Minibinder design review: thiol:disulfide interchange protein

The target is a thiol:disulfide interchange protein from a Gammaproteobacteria bacterium.

Target sequence: MQKSSKSLVKSIIFMSIFLLASKNIYSNDVSDSKVNFLQKRMTEIFPTIKYDKIKKTPIENIYEIHYGGEIVYITEDGGYIFESGNLQKIEKEGKGYVFTNLTEGSAEQGRKNLLDKIPDSKLFVYGDSKKNYINVVTDIDCPYCRKFHKDIPVYLENNIKVRYLVFAIKTSAKKKVVSAWCSSDRNSAFSLLKSEEKIKSMNCENPINDHQEIISSIGVGSTPSIFLPDGSLILGYMSPEEIIEKIKN

Starting binder sequence: DDPLDRVYDVFEGLYERLRERLGDDGDRYIAAIVAGFRQFVRERNLLAFRFFQRRLRRAGITLDEFLDLIREFAPELYEYFRRLFDEFRRQE

In silico complex, binder last:
């Protein structure tokens, strides 16, 4: 490859075109370099930390860290951390202002990506819609979760699939949920548990411990927790009519 | 070999304590506290510790109160966790 002083204009134009054509590559390289620095810095500051990812923000010197189902912000030099709060983008619209919560947007995308990777075969699933589904963190000992379960027919009538992740911390609850999983008719057995009825005790290879890990990774605070298809989160019980309206919007 | 398997009785005790104080609203907090505790025990860092404490505070549970639950439901783990929590408290 030859470069000479007579090629200076060609080199400048070539570098400009190369920079534009490789804008994502060089931006990724700079981002990767600073991300790599922050990765090392995070381990120095918080030994054994297990974060999900570090991403750029629209603020040049501020990065976001996805950790334990939450988002924190750190300066690019690793010298300052914002352990909570929301990054909001402010835009003028007419004579007023619109606020966009970028923190919640990133959290929604992260939850969506995680939940969408879980196959139906690993969950208790009601309905078979491929377009419209919700994920629900549920607990058989939770009265509001049992109330939600009574709404299943409404979701099915509206062609909305319900995918349950089951939170189970009591030994008795875990044994019951495993027994439902191992039943020849999982949904009938699980619905009996939601009605506080006994089922046959069974044991088999099952994903219930994996449910606990997934629930922890999402950072869910309550049962029930309802996740809409876009990853937005509803903490606690909400009526099926309200949920269906939010999905349509 | 996960030490968290030995604390299920503590989580049952926590759940009952939350239900006693908050009724059905106690269900708003239990999953987050369990997740924060699991994360802290596995990672042993200040950020995980602060997240766990924040989740306890949101539920109105102090760290000492959580230690009392360990003493009651898994007493063989009490001195281990008391020393661990004291270590991280000193770094704050």
């Amino acid at each position: 490859m030859q470069k000479s002083s007579k090629s200076l204009v060609k080199s400048i134009i070539f570098m400009s075109i190369f920079l534009l054509a490789s804008k994502n590559i060089y931006s990724n390289d700079v981002s990767d370099s600073k991300v790599n620095f922050l990765q090392k810095r995070m381990t120095e500051i918080f030994p054994t930390i297990k974060y999900d990812k570090i991403k750029k923000t629209p603020i040049e010197n501020i990065y976001e860290i996805h950790y334990g189902g939450e988002i924190v912000y750190i300066t690019e030099d690793g010298g300052y951390i914002f352990e909570s709060g929301n990054l909001q983008k402010i835009e003028k619209e007419g004579k007023g202002y619109v606020f966009t919560n970028l923190t919640e947007g990133s959290a929604e995308q992260g939850r969506k990506n995680l939940l969408d990777k879980i196959p139906d075969s690993k969950l208790f699933v009601y309905g078979d819609s491929k377009k419209n589904y919700i994920n629900v963190v549920t607990d058989i000992d939770c009265p509001y979760c049992r109330k939600f379960h009574k709404d299943i027919p409404v979701y099915l009538e509206n062609n909305i699939k319900v995918r349950y992740l089951v939170f189970a911390i009591k030994t008795s609850a875990k044994k019951k949920v495993v027994s439902a999983w191992c039943s020849s008719d999982r949904n009938s057995a699980f619905s009996l548990l939601k009605s506080e009825e006994k089922i046959k005790s069974m044991n088999c290879e099952n994903p219930i411990n994996d449910h606990q890990e997934i629930i922890s990774s999402i950072g869910v605070g309550s049962t029930p927790s309802i996740f809409l298809p876009d990853g937005s989160l509803i903490l606690g019980y909400m009526s099926p009519e309200e949920i269906i309206e939010k999905i349509k919007n | 070999d996960d030490p968290l398997d030995r604390v299920y009785d503590v989580f049952e005790g926590l759940y009952e304590r939350l239900r006693e104080r908050l009724g059905d609203d106690g269900d708003r907090y239990i999953a987050a506290i369990v997740a924060g505790f699991r994360q802290f025990v596995r990672e042993r860092n200040l950020l995980a510790f602060r997240f766990f404490q924040r989740r306890l505070r949101r539920a109105g549970i102090t760290l000492d109160e959580f230690l009392d639950l360990i003493r009651e439901f898994a007493p063989e783990l009490y001195e281990y966790f008391r020393r661990l929590f004291d270590e991280f408290r000193r770094q704050e």

All structures and effects on binding described here are computational predictions, not measurements.

The first mutant changes Ala35 to Ile in the binder's second helix, where alanine rests against target Ser216. It is expected to enhance affinity and becomes the baseline. Isoleucine also reaches target Phe167 and Val220, and filling this hydrophobic patch probably outweighs a net loss of backbone hydrogen bonds nearby.

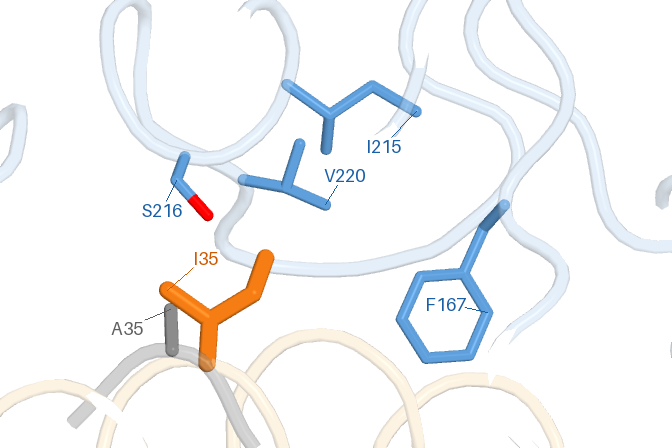
Ala35 to Ile beside Phe167, Ser216 and Val220, with the old side chain gray, the new one orange and target residues blue. Throughout, dashed lines are the polar contacts of just the one model drawn; the text counts only contacts that most of the models share.

Mutant 2 combines Tyr8 to Arg, Tyr15 to Phe and Glu43 to Leu. Tyr8 grazes target Ile169, Tyr15 hydrogen-bonds to target Asp139, and Glu43 to target Tyr67 and the Lys50 backbone. The set is computed to be strongly unfavorable. The pose shifts, those hydrogen bonds disappear and Arg8 sits near the like charge of target Lys174; any of these could contribute.

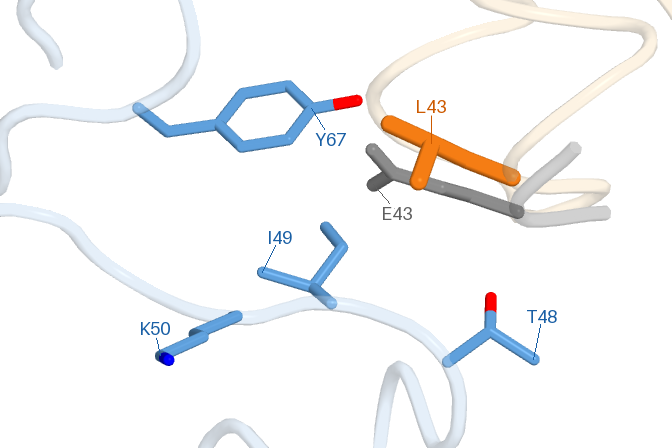
Glu43 to Leu near target Thr48, Ile49, Lys50 and Tyr67.

Mutant 3 changes Arg28 to Gln, at a position that contacts target Ser222 and shares a backbone hydrogen bond with Thr223. Predicted affinity is essentially unchanged, and the baseline stays. Glutamine keeps both contacts, suggesting that the positive charge is dispensable.

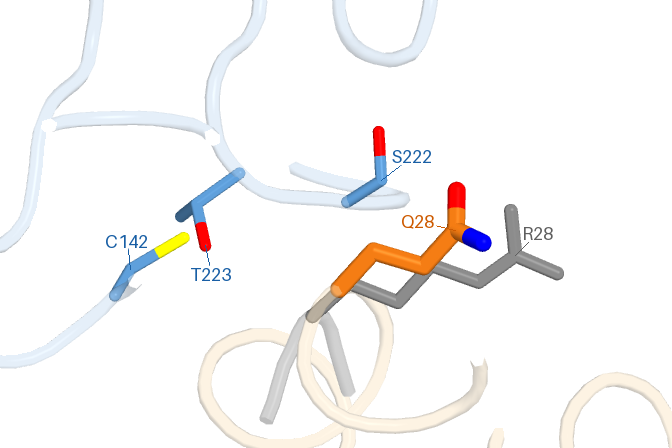
Arg28 to Gln near target Ser222 and Thr223.

Mutant 4 pairs Arg28 to Gln with Asp27 to Gln, where aspartate lies against target Pro143. The pair is computed to be favorable, and both mutations enter the baseline. Gln27 stays on Pro143, while Gln28 adds target Tyr144. Since Gln28 alone made no difference, the gain seems to need Gln27, whose neutral amide may suit the proline surface better than a charge.

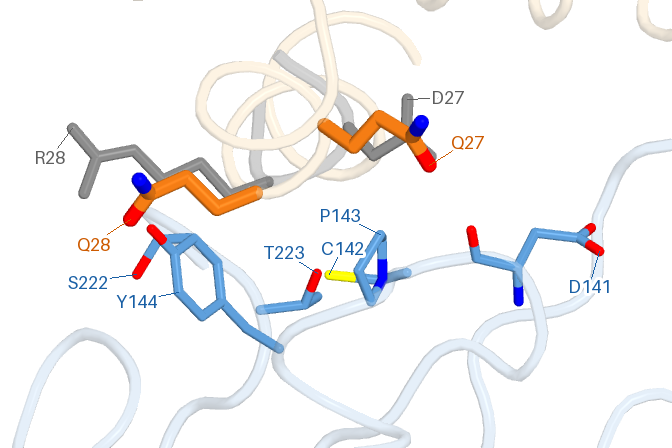
Asp27 to Gln and Arg28 to Gln near target Pro143, Tyr144, Ser222 and Thr223.

Mutant 5 makes Asp24 to Glu, Ala32 to Gly and, in a binder loop, Asn45 to His. On the target, Asp24 skims Pro143 and Tyr144, Ala32 touches Gly221, and Asn45 touches Phe46. Affinity is expected to rise, so all three are carried forward. Glu24 settles on Pro143, Gly32 makes little contact, and His45 spans target Phe46, Ile49 and Tyr67. The longer glutamate and the histidine ring may both improve packing.

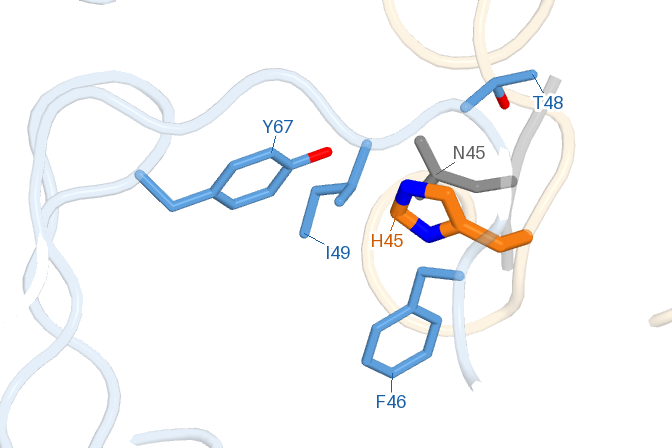
Asn45 to His among target Phe46, Ile49 and Tyr67.

Mutant 6 carries Glu43 to Ala, Arg50 to His and Phe51 to Ile. Glu43 hydrogen-bonds to target Tyr67, Arg50 forms a salt bridge with target Glu83, and Phe51 lies against target Glu70. A large reduction in affinity is expected. Ala43 loses Tyr67 and His50 retains only a hydrogen bond to Glu83, although Ile51 gains Tyr67. The weakened polar contacts are plausible causes.

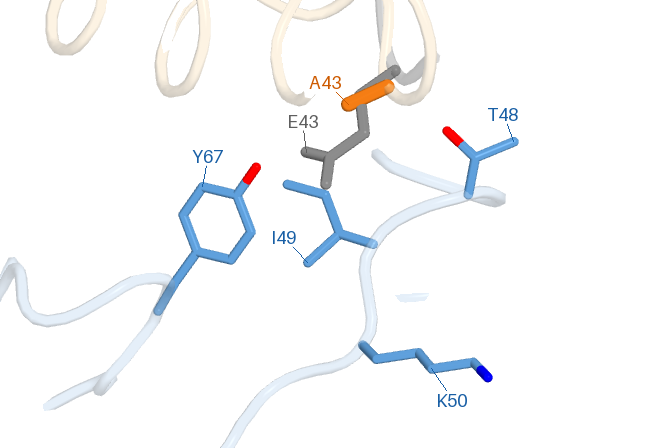
Glu43 to Ala near target Thr48, Ile49 and Tyr67.

Mutant 7 tests Glu43 to Leu alone, replacing a side chain that fits against target Thr48, Ile49 and Tyr67. This is computed to be unfavorable. Only the backbone hydrogen bond to Thr48 survives, and binder Gln39 also loses Tyr67. Leucine cannot accept a hydrogen bond from the tyrosine hydroxyl, which likely explains the cost.

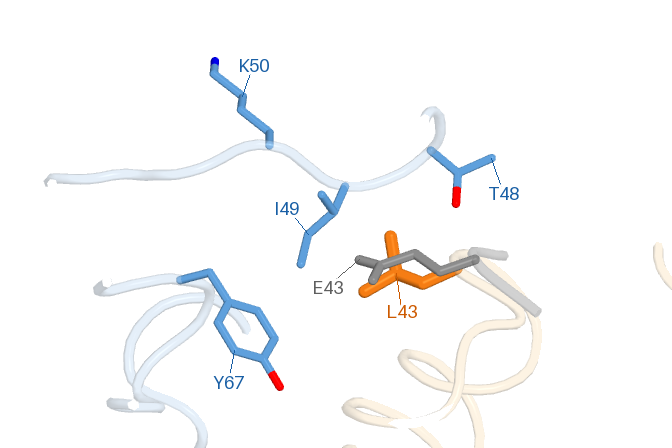
Glu43 to Leu beside target Thr48, Ile49 and Tyr67.

Mutant 8 combines Gln39 to Met, Glu43 to Met and Phe51 to Ile. The first two positions hydrogen-bond to target Tyr67, while Phe51 touches target Glu70. The combination is expected to reduce affinity sharply. All three new side chains contact Tyr67 without hydrogen-bonding to it, suggesting that hydrophobic packing cannot replace its polar partners.

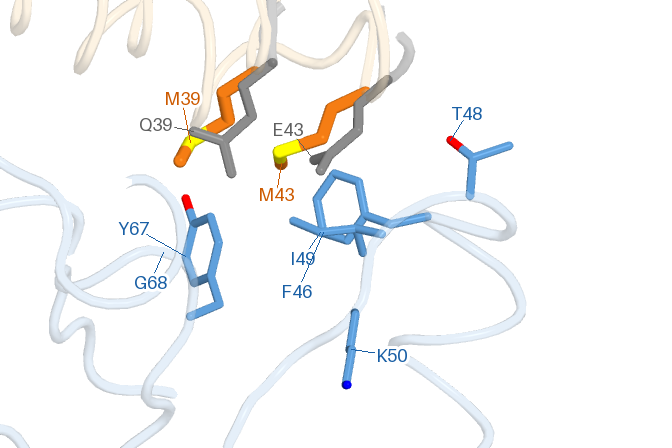
Gln39 to Met and Glu43 to Met around target Ile49 and Tyr67.

Mutant 9 shortens Ile35 to Val, where isoleucine meets target Phe167 and Val220. The computed effect is about neutral, and Ile35 is retained. Valine only brushes the patch, yet a smaller branched hydrophobe apparently suffices.

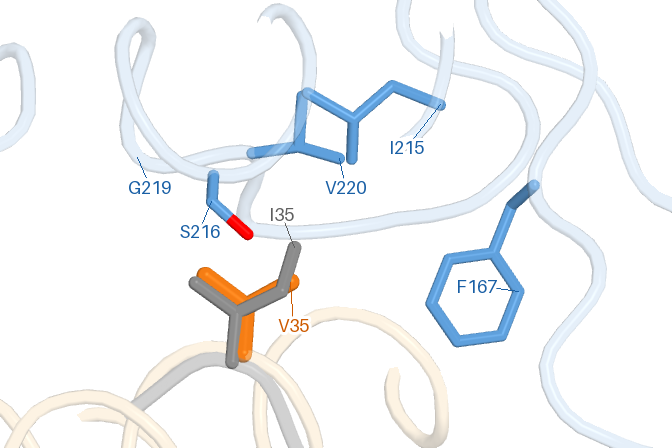
Ile35 to Val near target Phe167, Ser216 and Val220.

Mutant 10 makes Gln27 to Ser, Ile35 to Asn and Phe51 to Arg, whose target contacts are Pro143, the Phe167 and Val220 patch, and Glu70, respectively. Together they are computed to be unfavorable. Arg51 gains a salt bridge to Glu70 and a hydrogen bond to the target Gly68 backbone. However, Ser27 hardly reaches Pro143 and polar Asn35 loses Val220, which may outweigh those gains.

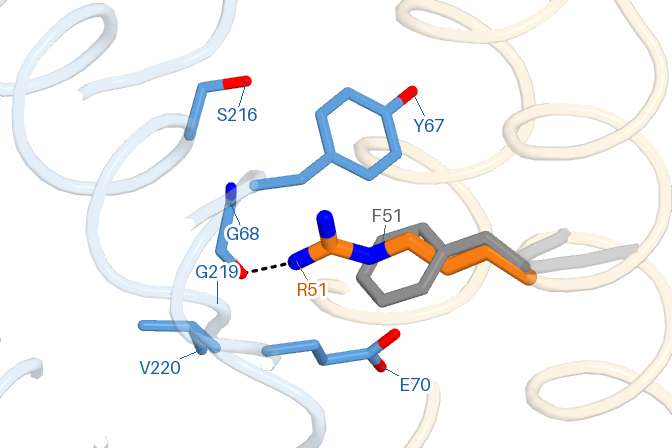
Phe51 to Arg near target Gly68 and Glu70, with the old binder laid onto the new pose.

Mutant 11 carries Glu16 to Trp, Gln28 to Ile and Arg55 to Ser. Glu16 pairs with target Lys170; Gln28 hydrogen-bonds to the target backbone at Thr223 and Tyr237, and Arg55 at Gly219 and Val220. Expected affinity falls steeply. Trp16 and Ser55 find no stable contact, and Ile28 only rests on target Ser222. Losing polar anchors on all three binder helices is the likely reason.

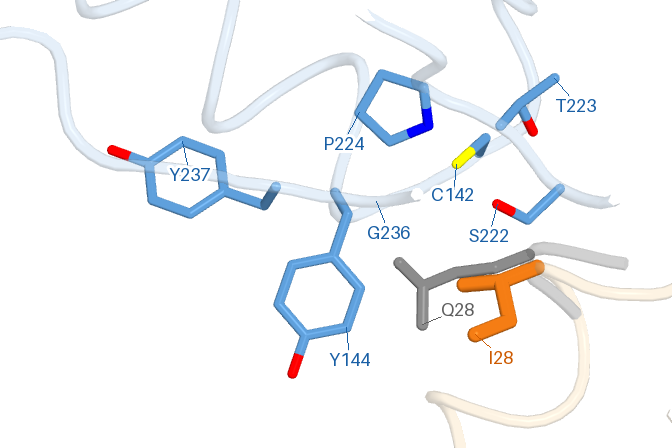
Gln28 to Ile near target Tyr144, Ser222, Thr223 and Tyr237.

Mutant 12 combines Tyr15 to Asp, Asp25 to Trp and Gly32 to Tyr. On the target, Tyr15 hydrogen-bonds to Asp139 and covers Asp141, Phe167, Ile169 and Lys170; Asp25 hydrogen-bonds to Tyr144; and Gly32 skims Val220 and Gly221. The mutations are expected to reduce affinity. Trp25 and Tyr32 pack against those same neighbors, but Asp15 keeps only Lys170, forming a salt bridge as binder Glu16 loses its own. The missing tyrosine ring may matter most, though it is not isolated.

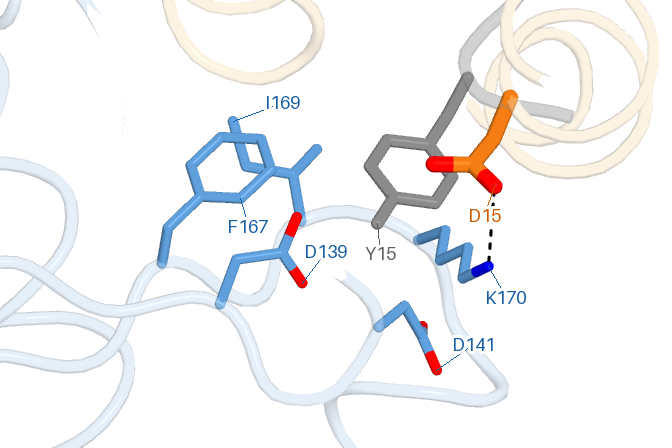
Tyr15 to Asp among target Asp139, Phe167, Ile169 and Lys170.

Mutant 13 makes Glu24 to Met, Ala48 to Ser and Arg50 to Tyr. Glu24 touches target Pro143, Ala48 grazes target Tyr67, and Arg50 pairs with target Glu83. Little change in affinity is expected, so none is adopted. Met24 adds target Tyr144, Ser48 remains peripheral, and Tyr50 lies on Glu83 with a hydrogen bond to target Ser84, perhaps offsetting the lost salt bridge.

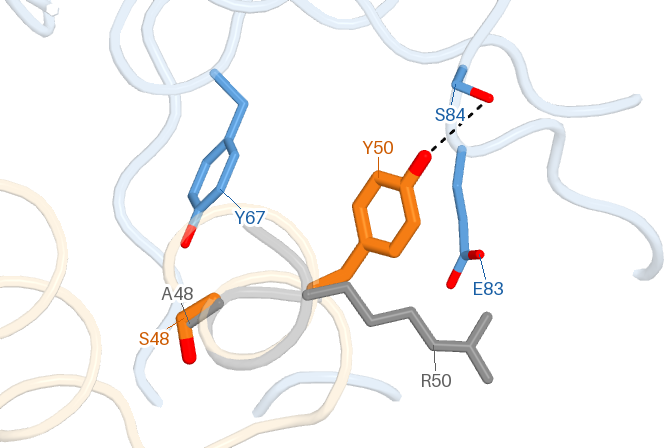
Ala48 to Ser and Arg50 to Tyr near target Tyr67, Glu83 and Ser84.

Mutant 14 carries Glu12 to Met, Gln27 to Arg and Arg38 to Ser. Glu12 hydrogen-bonds to target Thr171, Gln27 rests on target Pro143, and Arg38 brushes target Ile169. This set is computed to be highly unfavorable. Met12 touches target Ile169 and Lys170 without the hydrogen bonds, while Arg27 and Ser38 make no lasting contact. Binder Phe11 and Tyr15 also lose packing, suggesting a loosened first helix.

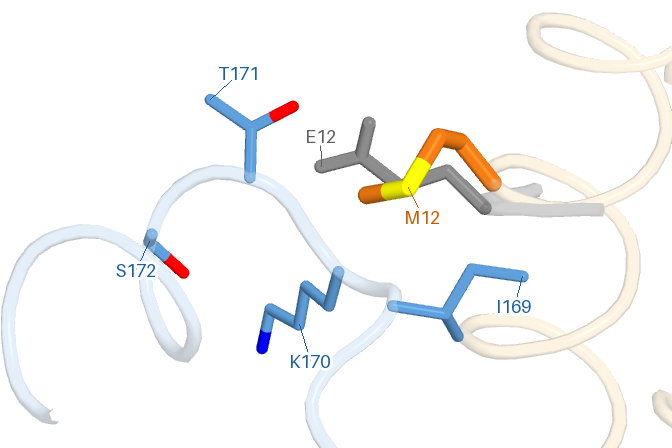
Glu12 to Met near target Ile169, Lys170 and Thr171.

Mutant 15 reverts Glu24 to Asp at the contact with target Pro143. The reversion is expected to reduce affinity, which supports a role for Glu24 in mutant 5. Aspartate still touches Pro143, so the local contact explains little. The cost may be indirect, since binder Arg19 and Gln28 lose hydrogen bonds to the target backbone.

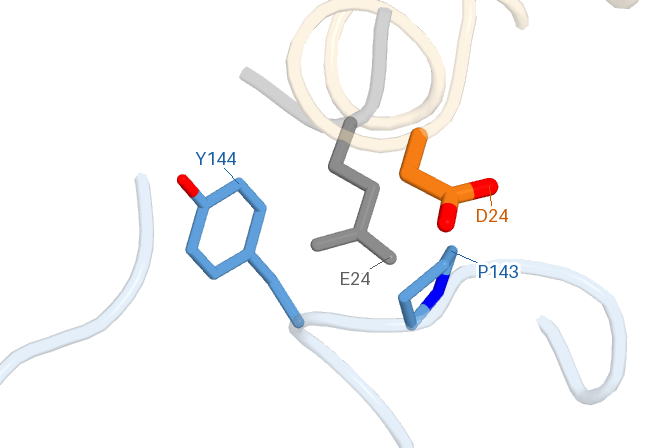
Glu24 to Asp beside target Pro143 and Tyr144.

Mutant 16 pairs Arg19 to Glu with Phe51 to Tyr. Arg19 hydrogen-bonds to the target Asp141 backbone, near the like charges of Arg146 and Lys170, and Phe51 touches target Glu70. The pair is computed to be roughly neutral and is not kept. Glu19 forms a salt bridge with Lys170 as binder Glu16 loses one, and sits near the negative Asp141. Tyr51 adds target Tyr67 and a hydrogen bond to the Gly68 backbone. Gains and losses may cancel.

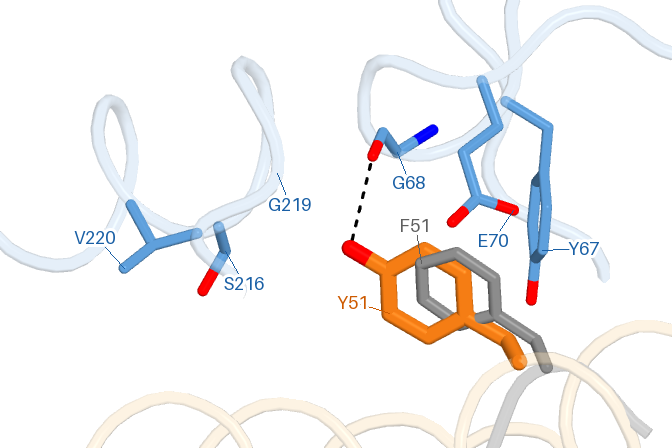
Phe51 to Tyr near target Tyr67, Gly68 and Glu70.

Mutant 17 combines Tyr15 to Asp, Arg54 to Ser and Arg55 to His. Tyr15 spans the target surface from Asp139 to Lys170, Arg54 pairs with target Glu70, and Arg55 bonds to the target backbone at Gly219 and Val220. The result is computed to be severely unfavorable. No reliable binding arrangement emerges, so new contacts cannot be described; removing anchors from both outer helices may be the cause.

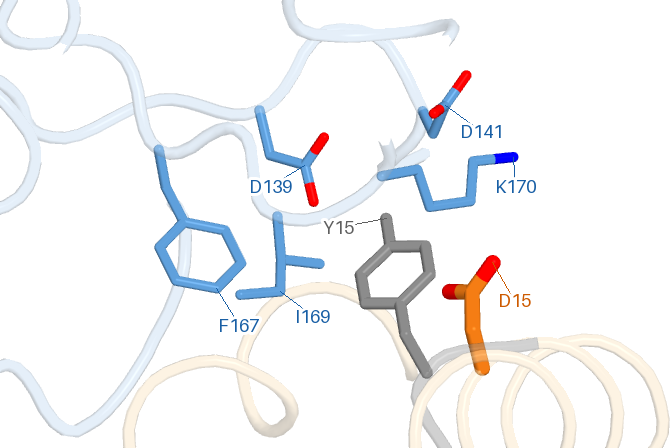
Tyr15 to Asp near target Asp139, Phe167 and Lys170, with the mutant laid onto the earlier design's pose.

The best design overall is mutant 5, carrying Glu24, Gln27, Gln28, Gly32, Ile35 and His45. Its interface is confidently modelled, and its affinity is expected to be much higher than the starting binder's.

Final binder sequence: DDPLDRVYDVFEGLYERLRERLGEDGQQYIAGIVIGFRQFVRERHLLAFRFFQRRLRRAGITLDEFLDLIREFAPELYEYFRRLFDEFRRQE

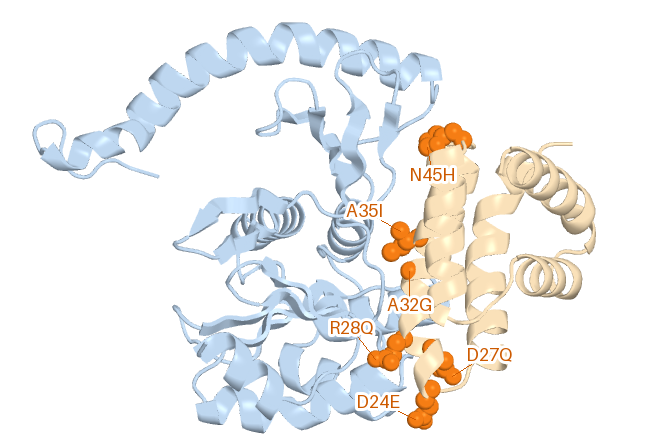
The final complex, with the target pale blue, the binder pale orange and side chains that differ from the start as orange spheres.

The predictions favor a binder with hydrophobic packing held between polar anchors. Single mutations give the clearest guidance: a branched hydrophobe at binder position 35 for target Phe167 and Val220, Glu rather than Leu at 43 for target Tyr67, and Glu rather than Asp at 24 beside target Pro143. Gln27, paired with Gln28, also suits the Pro143 and Tyr144 region.

Combined mutations suggest, less certainly, keeping binder Tyr15 across target Asp139, Phe167 and Ile169, acidic Glu12 and Glu16 at target Thr171 and Lys170, and Gln39 and His45 around target Tyr67. They also support Arg54 at target Glu70 and Arg55 at the target backbone of Gly219 and Val220. Binder positions 19, 50 and 51 appear to tolerate some substitutions. The predictions disfavor stripping target Tyr67 of its hydrogen-bond partners, shrinking binder Tyr15, or trading several polar anchors for hydrophobic or short side chains.